The target is the bacterial regulatory protein GemA.

Target sequence: MTPKQRKFRADLIQIIHILKAEKGIDDEMYRAILFERYGVDSSTLLDIDELKDFAIILGYKGFETRKAKANREIESHIETTNRGTSTKTQIATILKMWRNSKVVRNKDIAGLLSYCNRILGYIPFSLGMMSKSDASKMINAIKNLK

Starting binder sequence: MSKEEVIKKLEQLIEEFEKAYREGNEEKLYEVSEQISRLVERYLGVDIEFLMAKYLVLKKVTPENVENFLEIVKELLEEYKAQ

In silico complex, binder last:
Amino acid sequence: MTPKQRKFRADLIQIIHILKAEKGIDDEMYRAILFERYGVDSSTLLDIDELKDFAIILGYKGFETRKAKANREIESHIETTNRGTSTKTQIATILKMWRNSKVVRNKDIAGLLSYCNRILGYIPFSLGMMSKSDASKMINAIKNLK
Amino acid sequence: MSKEEVIKKLEQLIEEFEKAYREGNEEKLYEVSEQISRLVERYLGVDIEFLMAKYLVLKKVTPENVENFLEIVKELLEEYKAQ
Repeated sequence: MTPKQRKFRADLIQIIHILKAEKGIDDEMYRAILFERYGVDSSTLLDIDELKDFAIILGYKGFETRKAKANREIESHIETTNRGTSTKTQIATILKMWRNSKVVRNKDIAGLLSYCNRILGYIPFSLGMMSKSDASKMINAIKNLK
Repeated sequence: MSKEEVIKKLEQLIEEFEKAYREGNEEKLYEVSEQISRLVERYLGVDIEFLMAKYLVLKKVTPENVENFLEIVKELLEEYKAQ
């Protein structure tokens, strides 16, 4: 497994855990569902295809980016393919405002992605995969946090 | 199976599930829930709400869990009929 595949896999697991929390699925139920469907008791034991399947079952919509097929590179949350997606400046602004917010208690990236879901109606696979419009919405939303 | 056959079988299984619950026949209730699950997953498509409801009703058979499971199955069936 390449370093990029490892990062992609880790991002999938992170997204799954965000969705698990938002759906109110406790650990016992989560393990039972995984066991019945995949024969394992942890998402860390799933391969990439199974992780994608489970994310879709949990309601994730972010795999169908229009540019992903034309450019199959897996990137960090800060890096982007830059084909009408958020700019590095927008991403940097979002991260800075999130870290400096007086209201936000959980300032890690999982908390930010969960907030993206609340504002945008979907969890972006990475901050760089958001459209410029969605990144602007996030900047405004974080600015107005009270 | 054709769409009409799936619908008819699911309606039959829902009735069998309700009967098993009324009679307190937990063995039959588990058996029928598995048959329902196979049809839903194969023909209707699975989502997390169905998987959660199935888990809850099989963990503890209560009126609330049975009613929720049936509600979700019936909603999925009605969506399937409308396709």

All structures and binding effects described here are predicted by computation, and none is a laboratory measurement.

## Leu51 to Ile

The starting design serves as the first reference. Its Leu51, in helix 3, rests against the target's Ile33. With Leu51 to Ile, predicted affinity falls, and the model finds no reliable binding arrangement. Isoleucine is equally hydrophobic but branches closer to the backbone, which may suit this helical site less well.

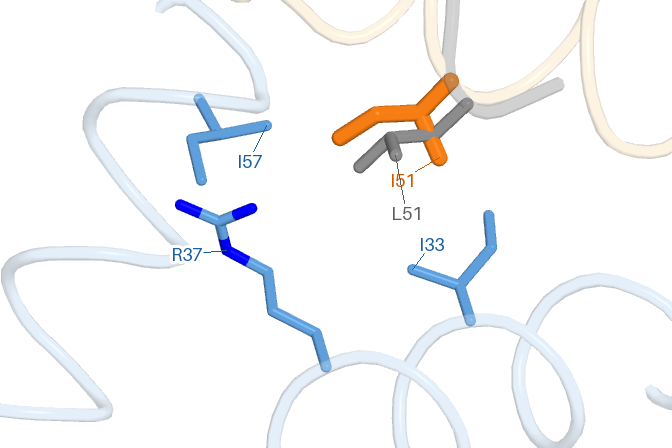
Leu51 to Ile beside target Ile33, Arg37 and Ile57, with the old side chain in gray, the new one in orange and target residues in blue. Throughout, dashed lines are the polar contacts of just the one model drawn; the description keeps to bonds found in a majority of the models.

## Leu51 to Val

Leu51 to Val shortens the same binder side chain that meets target Ile33. This variant is less likely to bind, by the model, and its placement is again uncertain. Valine shares isoleucine's early branch and probably lacks the reach to cover the target surface.

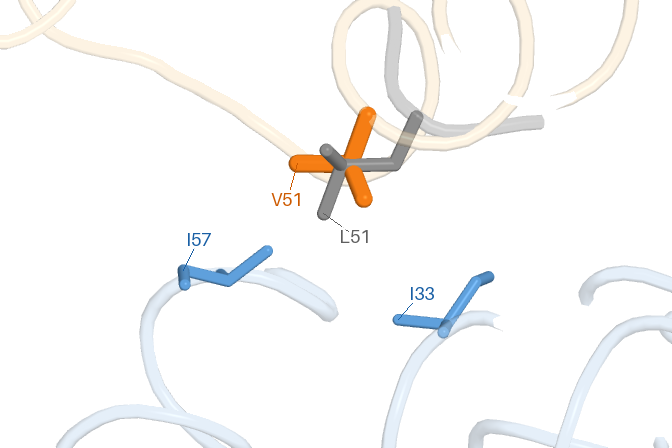
Leu51 to Val, with target Ile33 and Ile57.

## Ile48 to Leu

Binder Ile48, in helix 3, nestles among target Lys23, Ile25, Ile57 and Leu58, and its backbone forms a hydrogen bond with that of Ile57. Ile48 to Leu is predicted to be very harmful, leaving no dependable model of the complex. Since the two residues are isomers, this hydrophobic patch appears sensitive to shape.

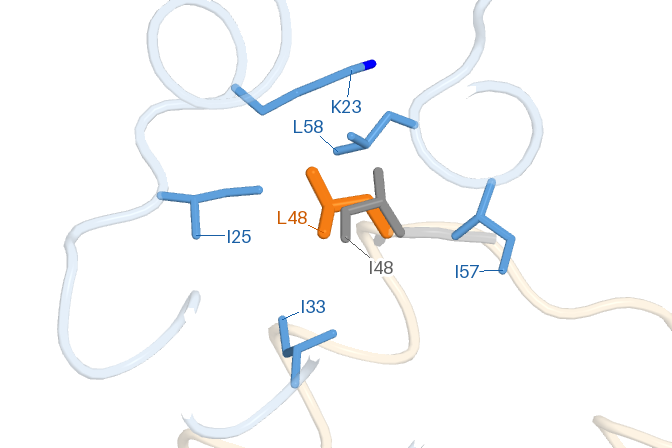
Ile48 to Leu, overlaid on the reference pose, with target Lys23, Ile25, Ile33, Ile57 and Leu58.

## Glu41 to Tyr

In helix 2, binder Glu41 forms a salt bridge with target Arg37. Computed binding goes down sharply with Glu41 to Tyr, and the binder cannot be placed with confidence. The bulky ring may be unable to offer Arg37 a well-positioned polar partner.

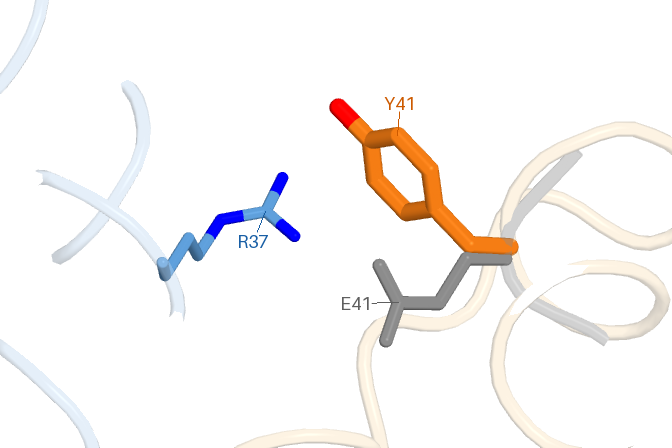
Glu41 to Tyr, overlaid on the reference pose, with target Arg37.

## Lys59 to Pro

Lys59, in binder helix 3, pairs with the opposite charge of target Glu28. After Lys59 to Pro, predicted affinity falls steeply and no convincing pose emerges. Proline removes the charge and also lacks the backbone hydrogen that helices depend on, so either effect could be responsible.

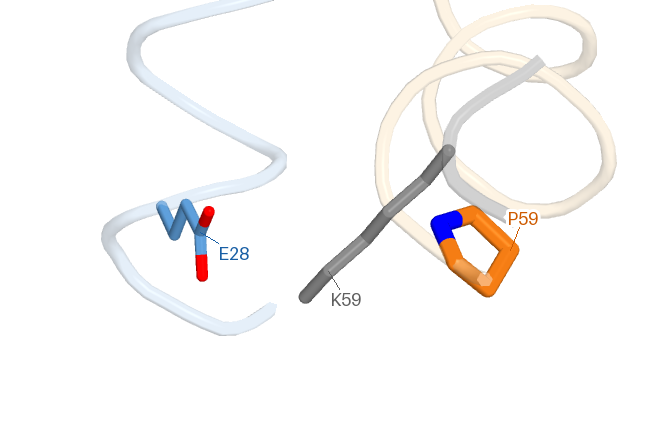
Lys59 to Pro, overlaid on the reference pose, with target Glu28.

## Lys54 to Leu

Lys54 to Leu replaces a helix 3 residue of the binder that makes a salt bridge with target Glu36. Computed binding goes down. Leu54 keeps no lasting contact with the target, and although binder Glu34 no longer sits near the like charge of Glu36, this evidently does not compensate. The target's carboxylate probably needs a polar partner here.

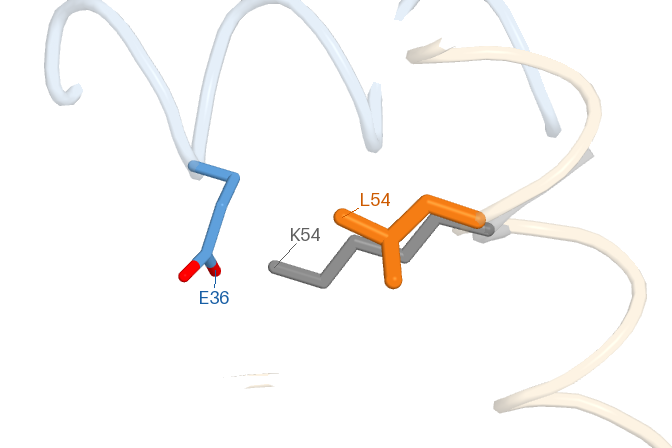
Lys54 to Leu, with target Glu36.

## Leu51 to Phe

Leu51 to Phe puts an aromatic ring where binder leucine touches target Ile33. The variant is more likely to bind, by the model, and becomes the reference. Phe51 retains Ile33 and extends to target Glu36, Arg37 and Ile57. Binder Ile48 now also meets Ile33, while Lys54 lies against Glu36. The ring seems to fill space that the smaller residues leave open, covering both hydrophobic side chains and the carbon stems of charged ones.

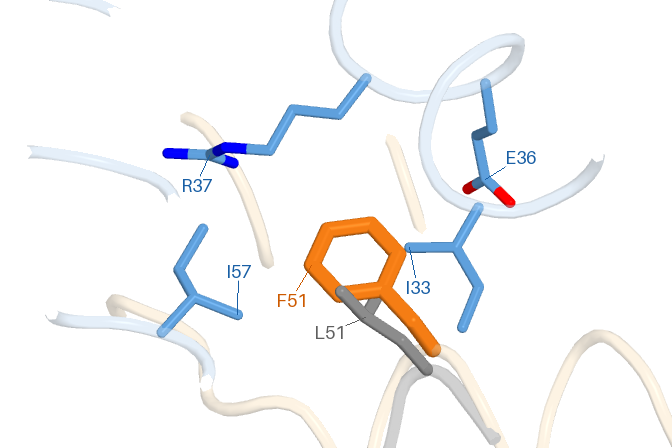
Leu51 to Phe, with target Ile33, Glu36, Arg37 and Ile57.

## Leu58 to Lys

Binder Leu58 lies in helix 3 without any persistent target contact. Leu58 to Lys is predicted to be strongly harmful. The lysine does not engage the target either, and Phe51 loses its contact with target Glu36. That small shift hardly explains the result, but leucine may help support the binder's own fold.

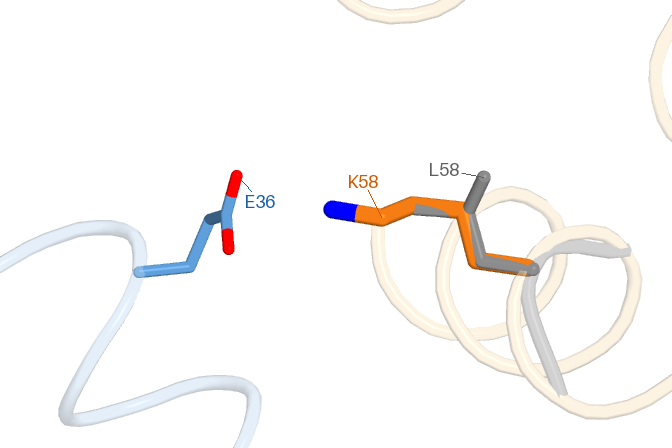
Binder Leu58 to Lys, with target Glu36.

## Val46 to Trp

Val46, in the binder loop preceding helix 3, touches target Ile57. With Val46 to Trp, predicted affinity falls substantially. Tryptophan reaches target Glu36 and Arg37 as well as Ile57, and Phe51 picks up Ala32. However, binder Glu41 loses its salt bridge to Arg37, and Ile48 parts from target Lys23 and Ile25. The large ring apparently wins its contacts by displacing more valuable ones.

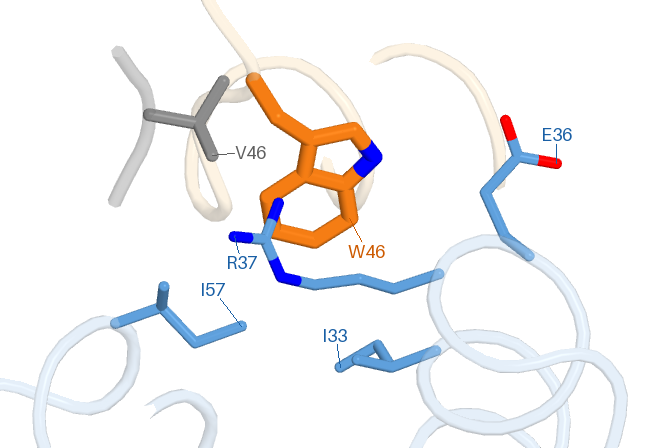
Val46 to Trp, with target Ile33, Glu36, Arg37 and Ile57.

## Val46 to Gln

Val46 to Gln makes the same loop residue, next to target Ile57, longer and polar. The variant is much less likely to bind, by the model, which settles on no trustworthy arrangement. Together with the tryptophan result, this suggests that the loop needs a compact nonpolar residue.

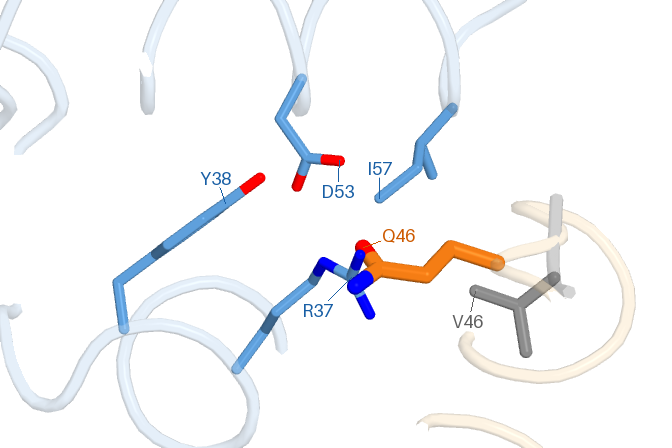
Val46 to Gln, overlaid on the reference pose, with target Arg37, Tyr38, Asp53 and Ile57.

## Glu41 to Gln

In the current reference, binder Glu41 bridges to target Arg37 but also lies near the negative charge of target Glu36. With Glu41 to Gln, computed binding goes up markedly, and this variant becomes the reference. Gln41 forms a hydrogen bond with Arg37, while binder Val46 loses contact with Ile57. The amide probably relieves repulsion from Glu36 while preserving a polar link. Tyrosine, tried before Phe51 was present, is also neutral, so keeping glutamate's size and shape seems to matter too.

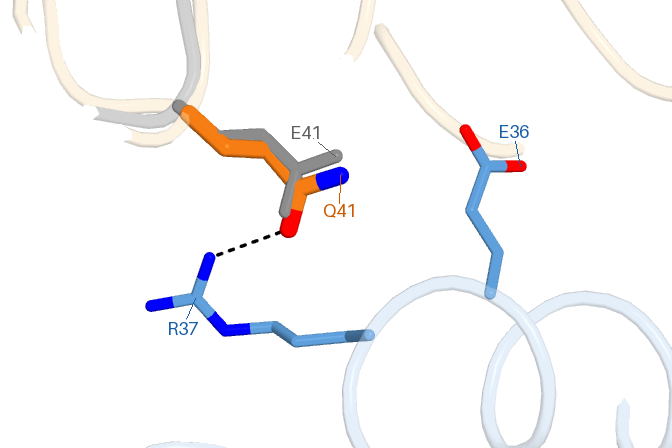
Glu41 to Gln, with target Glu36 and Arg37.

## Glu71 to Phe

Glu71 belongs to binder helix 4 and has no stable contact with the target. Predicted affinity falls with Glu71 to Phe. The phenylalanine also stays clear of the target, so the interface contacts offer no explanation.

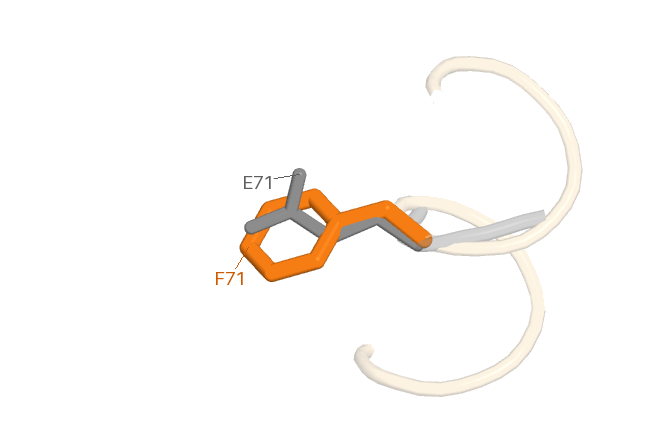
Glu71 to Phe, with no target residue near enough to show.

## Glu79 to Val

Glu79 to Val alters another helix 4 residue that lies away from the target. The replacement is predicted to be harmless, with no clear gain, and is not retained. Valine likewise makes no lasting contact, consistent with a position that contributes little to the interface.

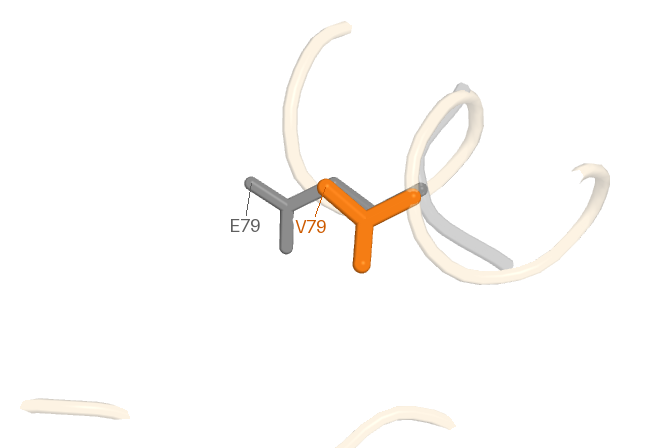
Glu79 to Val, with no target residue within drawing range.

## Lys54 to His

Binder Lys54 now both leans on target Glu36 and forms a salt bridge with it. Computed binding is essentially unchanged by Lys54 to His, so the reference keeps lysine. Histidine still lies against Glu36 and forms a hydrogen bond to it, while binder Glu34 is no longer close to that residue. Set beside the leucine variant, this suggests that a polar partner suffices even without a salt bridge.

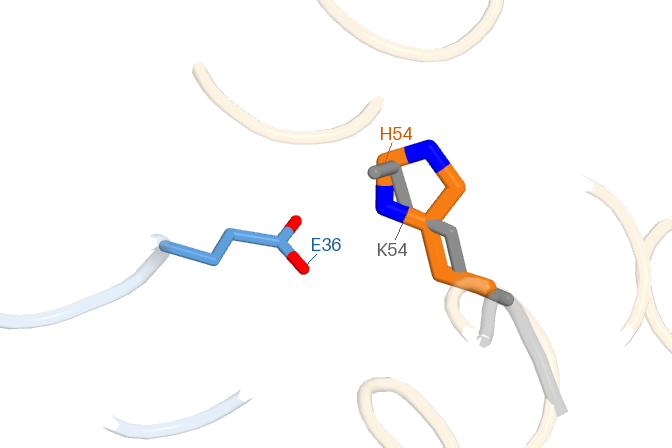
Lys54 to His, with target Glu36.

## Phe51 to Val

Phe51 to Val removes the binder ring that spans target Ile33, Glu36, Arg37 and Ile57. Predicted affinity falls heavily, and the binder's position becomes uncertain. Valine presumably leaves much of this surface uncovered, and the presence of Gln41 does not make up for it.

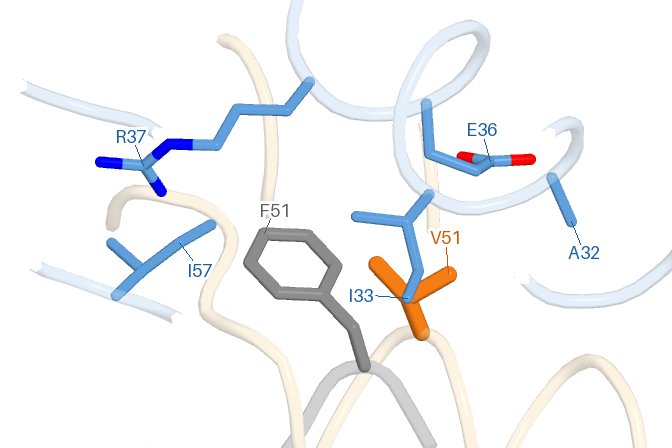
Phe51 to Val, with target Ala32, Ile33, Glu36, Arg37 and Ile57.

## Phe50 to Asn

Binder Phe50, in helix 3, only grazes target Glu36. Phe50 to Asn is predicted to be severely harmful, and no credible complex results. So slight a contact is unlikely to account for this. The ring may instead brace helix 3 within the binder, a role poorly suited to small, polar asparagine.

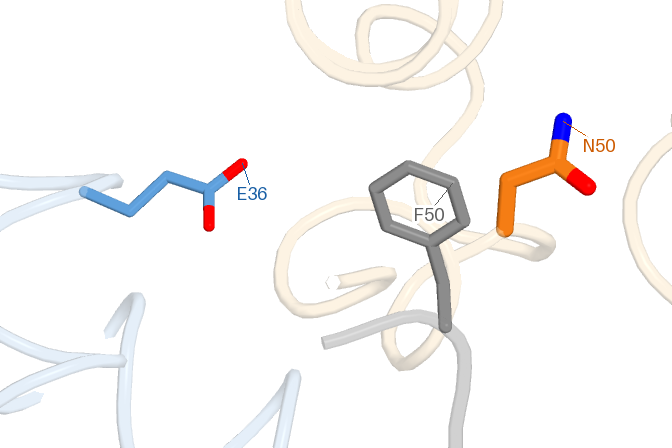
Phe50 to Asn, overlaid on the reference pose, with target Glu36.

## Ile48 to Tyr

Binder Ile48 now contacts target Lys23, Ile25, Ile33, Ile57 and Leu58, with its backbone hydrogen bond to Ile57 intact. Computed binding goes down greatly with Ile48 to Tyr. Tyrosine preserves that bond and most of the packing but loses Ile33. As with leucine, the likely problem is shape, here compounded by bringing a hydroxyl to a largely hydrophobic patch.

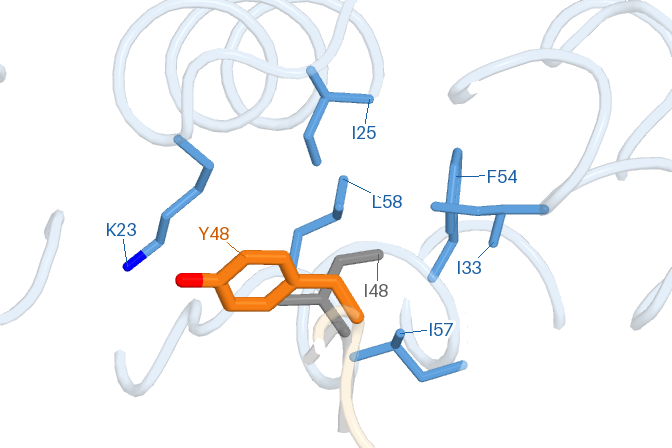
Ile48 to Tyr, with target Lys23, Ile25, Ile33, Phe54, Ile57 and Leu58.

## What the predictions favor

The best design carries Leu51 to Phe and Glu41 to Gln. It is much more likely to bind than the starting design, by the model, and its interface is predicted with confidence.

Final binder sequence: MSKEEVIKKLEQLIEEFEKAYREGNEEKLYEVSEQISRLVQRYLGVDIEFFMAKYLVLKKVTPENVENFLEIVKELLEEYKAQ

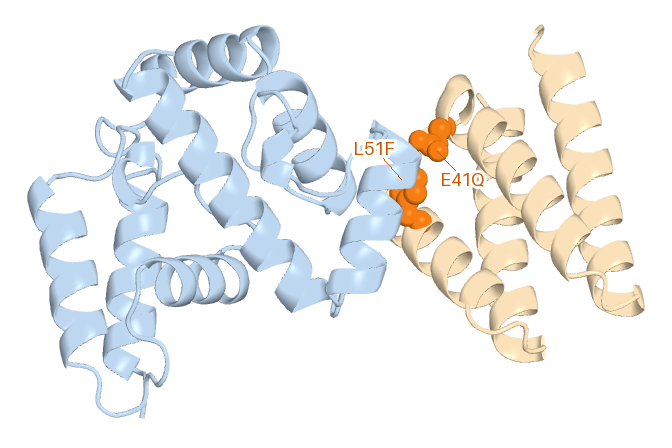
The final complex, with the target in pale blue, the binder in pale orange and the side chains that differ from the start as orange spheres.

The predictions favor a hydrophobic center on binder helix 3, with isoleucine at 48 fitting among target Ile25, Ile33, Ile57 and Leu58, and phenylalanine at 51 reaching across Ile33 and Ile57. Binder Met52, Tyr55 and Leu56 extend this surface over target Met29, although no variant tests them.

Around this center, the target appears to want polar partners suited to the neighboring charges. At binder position 41, neutral glutamine serves Arg37 without repelling Glu36, and at 54 either lysine or histidine serves Glu36. Binder Lys59 pairs with target Glu28, while the untested Glu49 and Ser37 engage target Lys23 and Glu36, respectively.

The predictions argue against smaller residues at binder position 51, leucine or tyrosine at 48, tyrosine at 41, leucine at 54, proline at 59, and bulky or polar residues at 46. They also favor keeping binder Phe50, Leu58 and Glu71, which seem to matter despite having little or no contact with the target.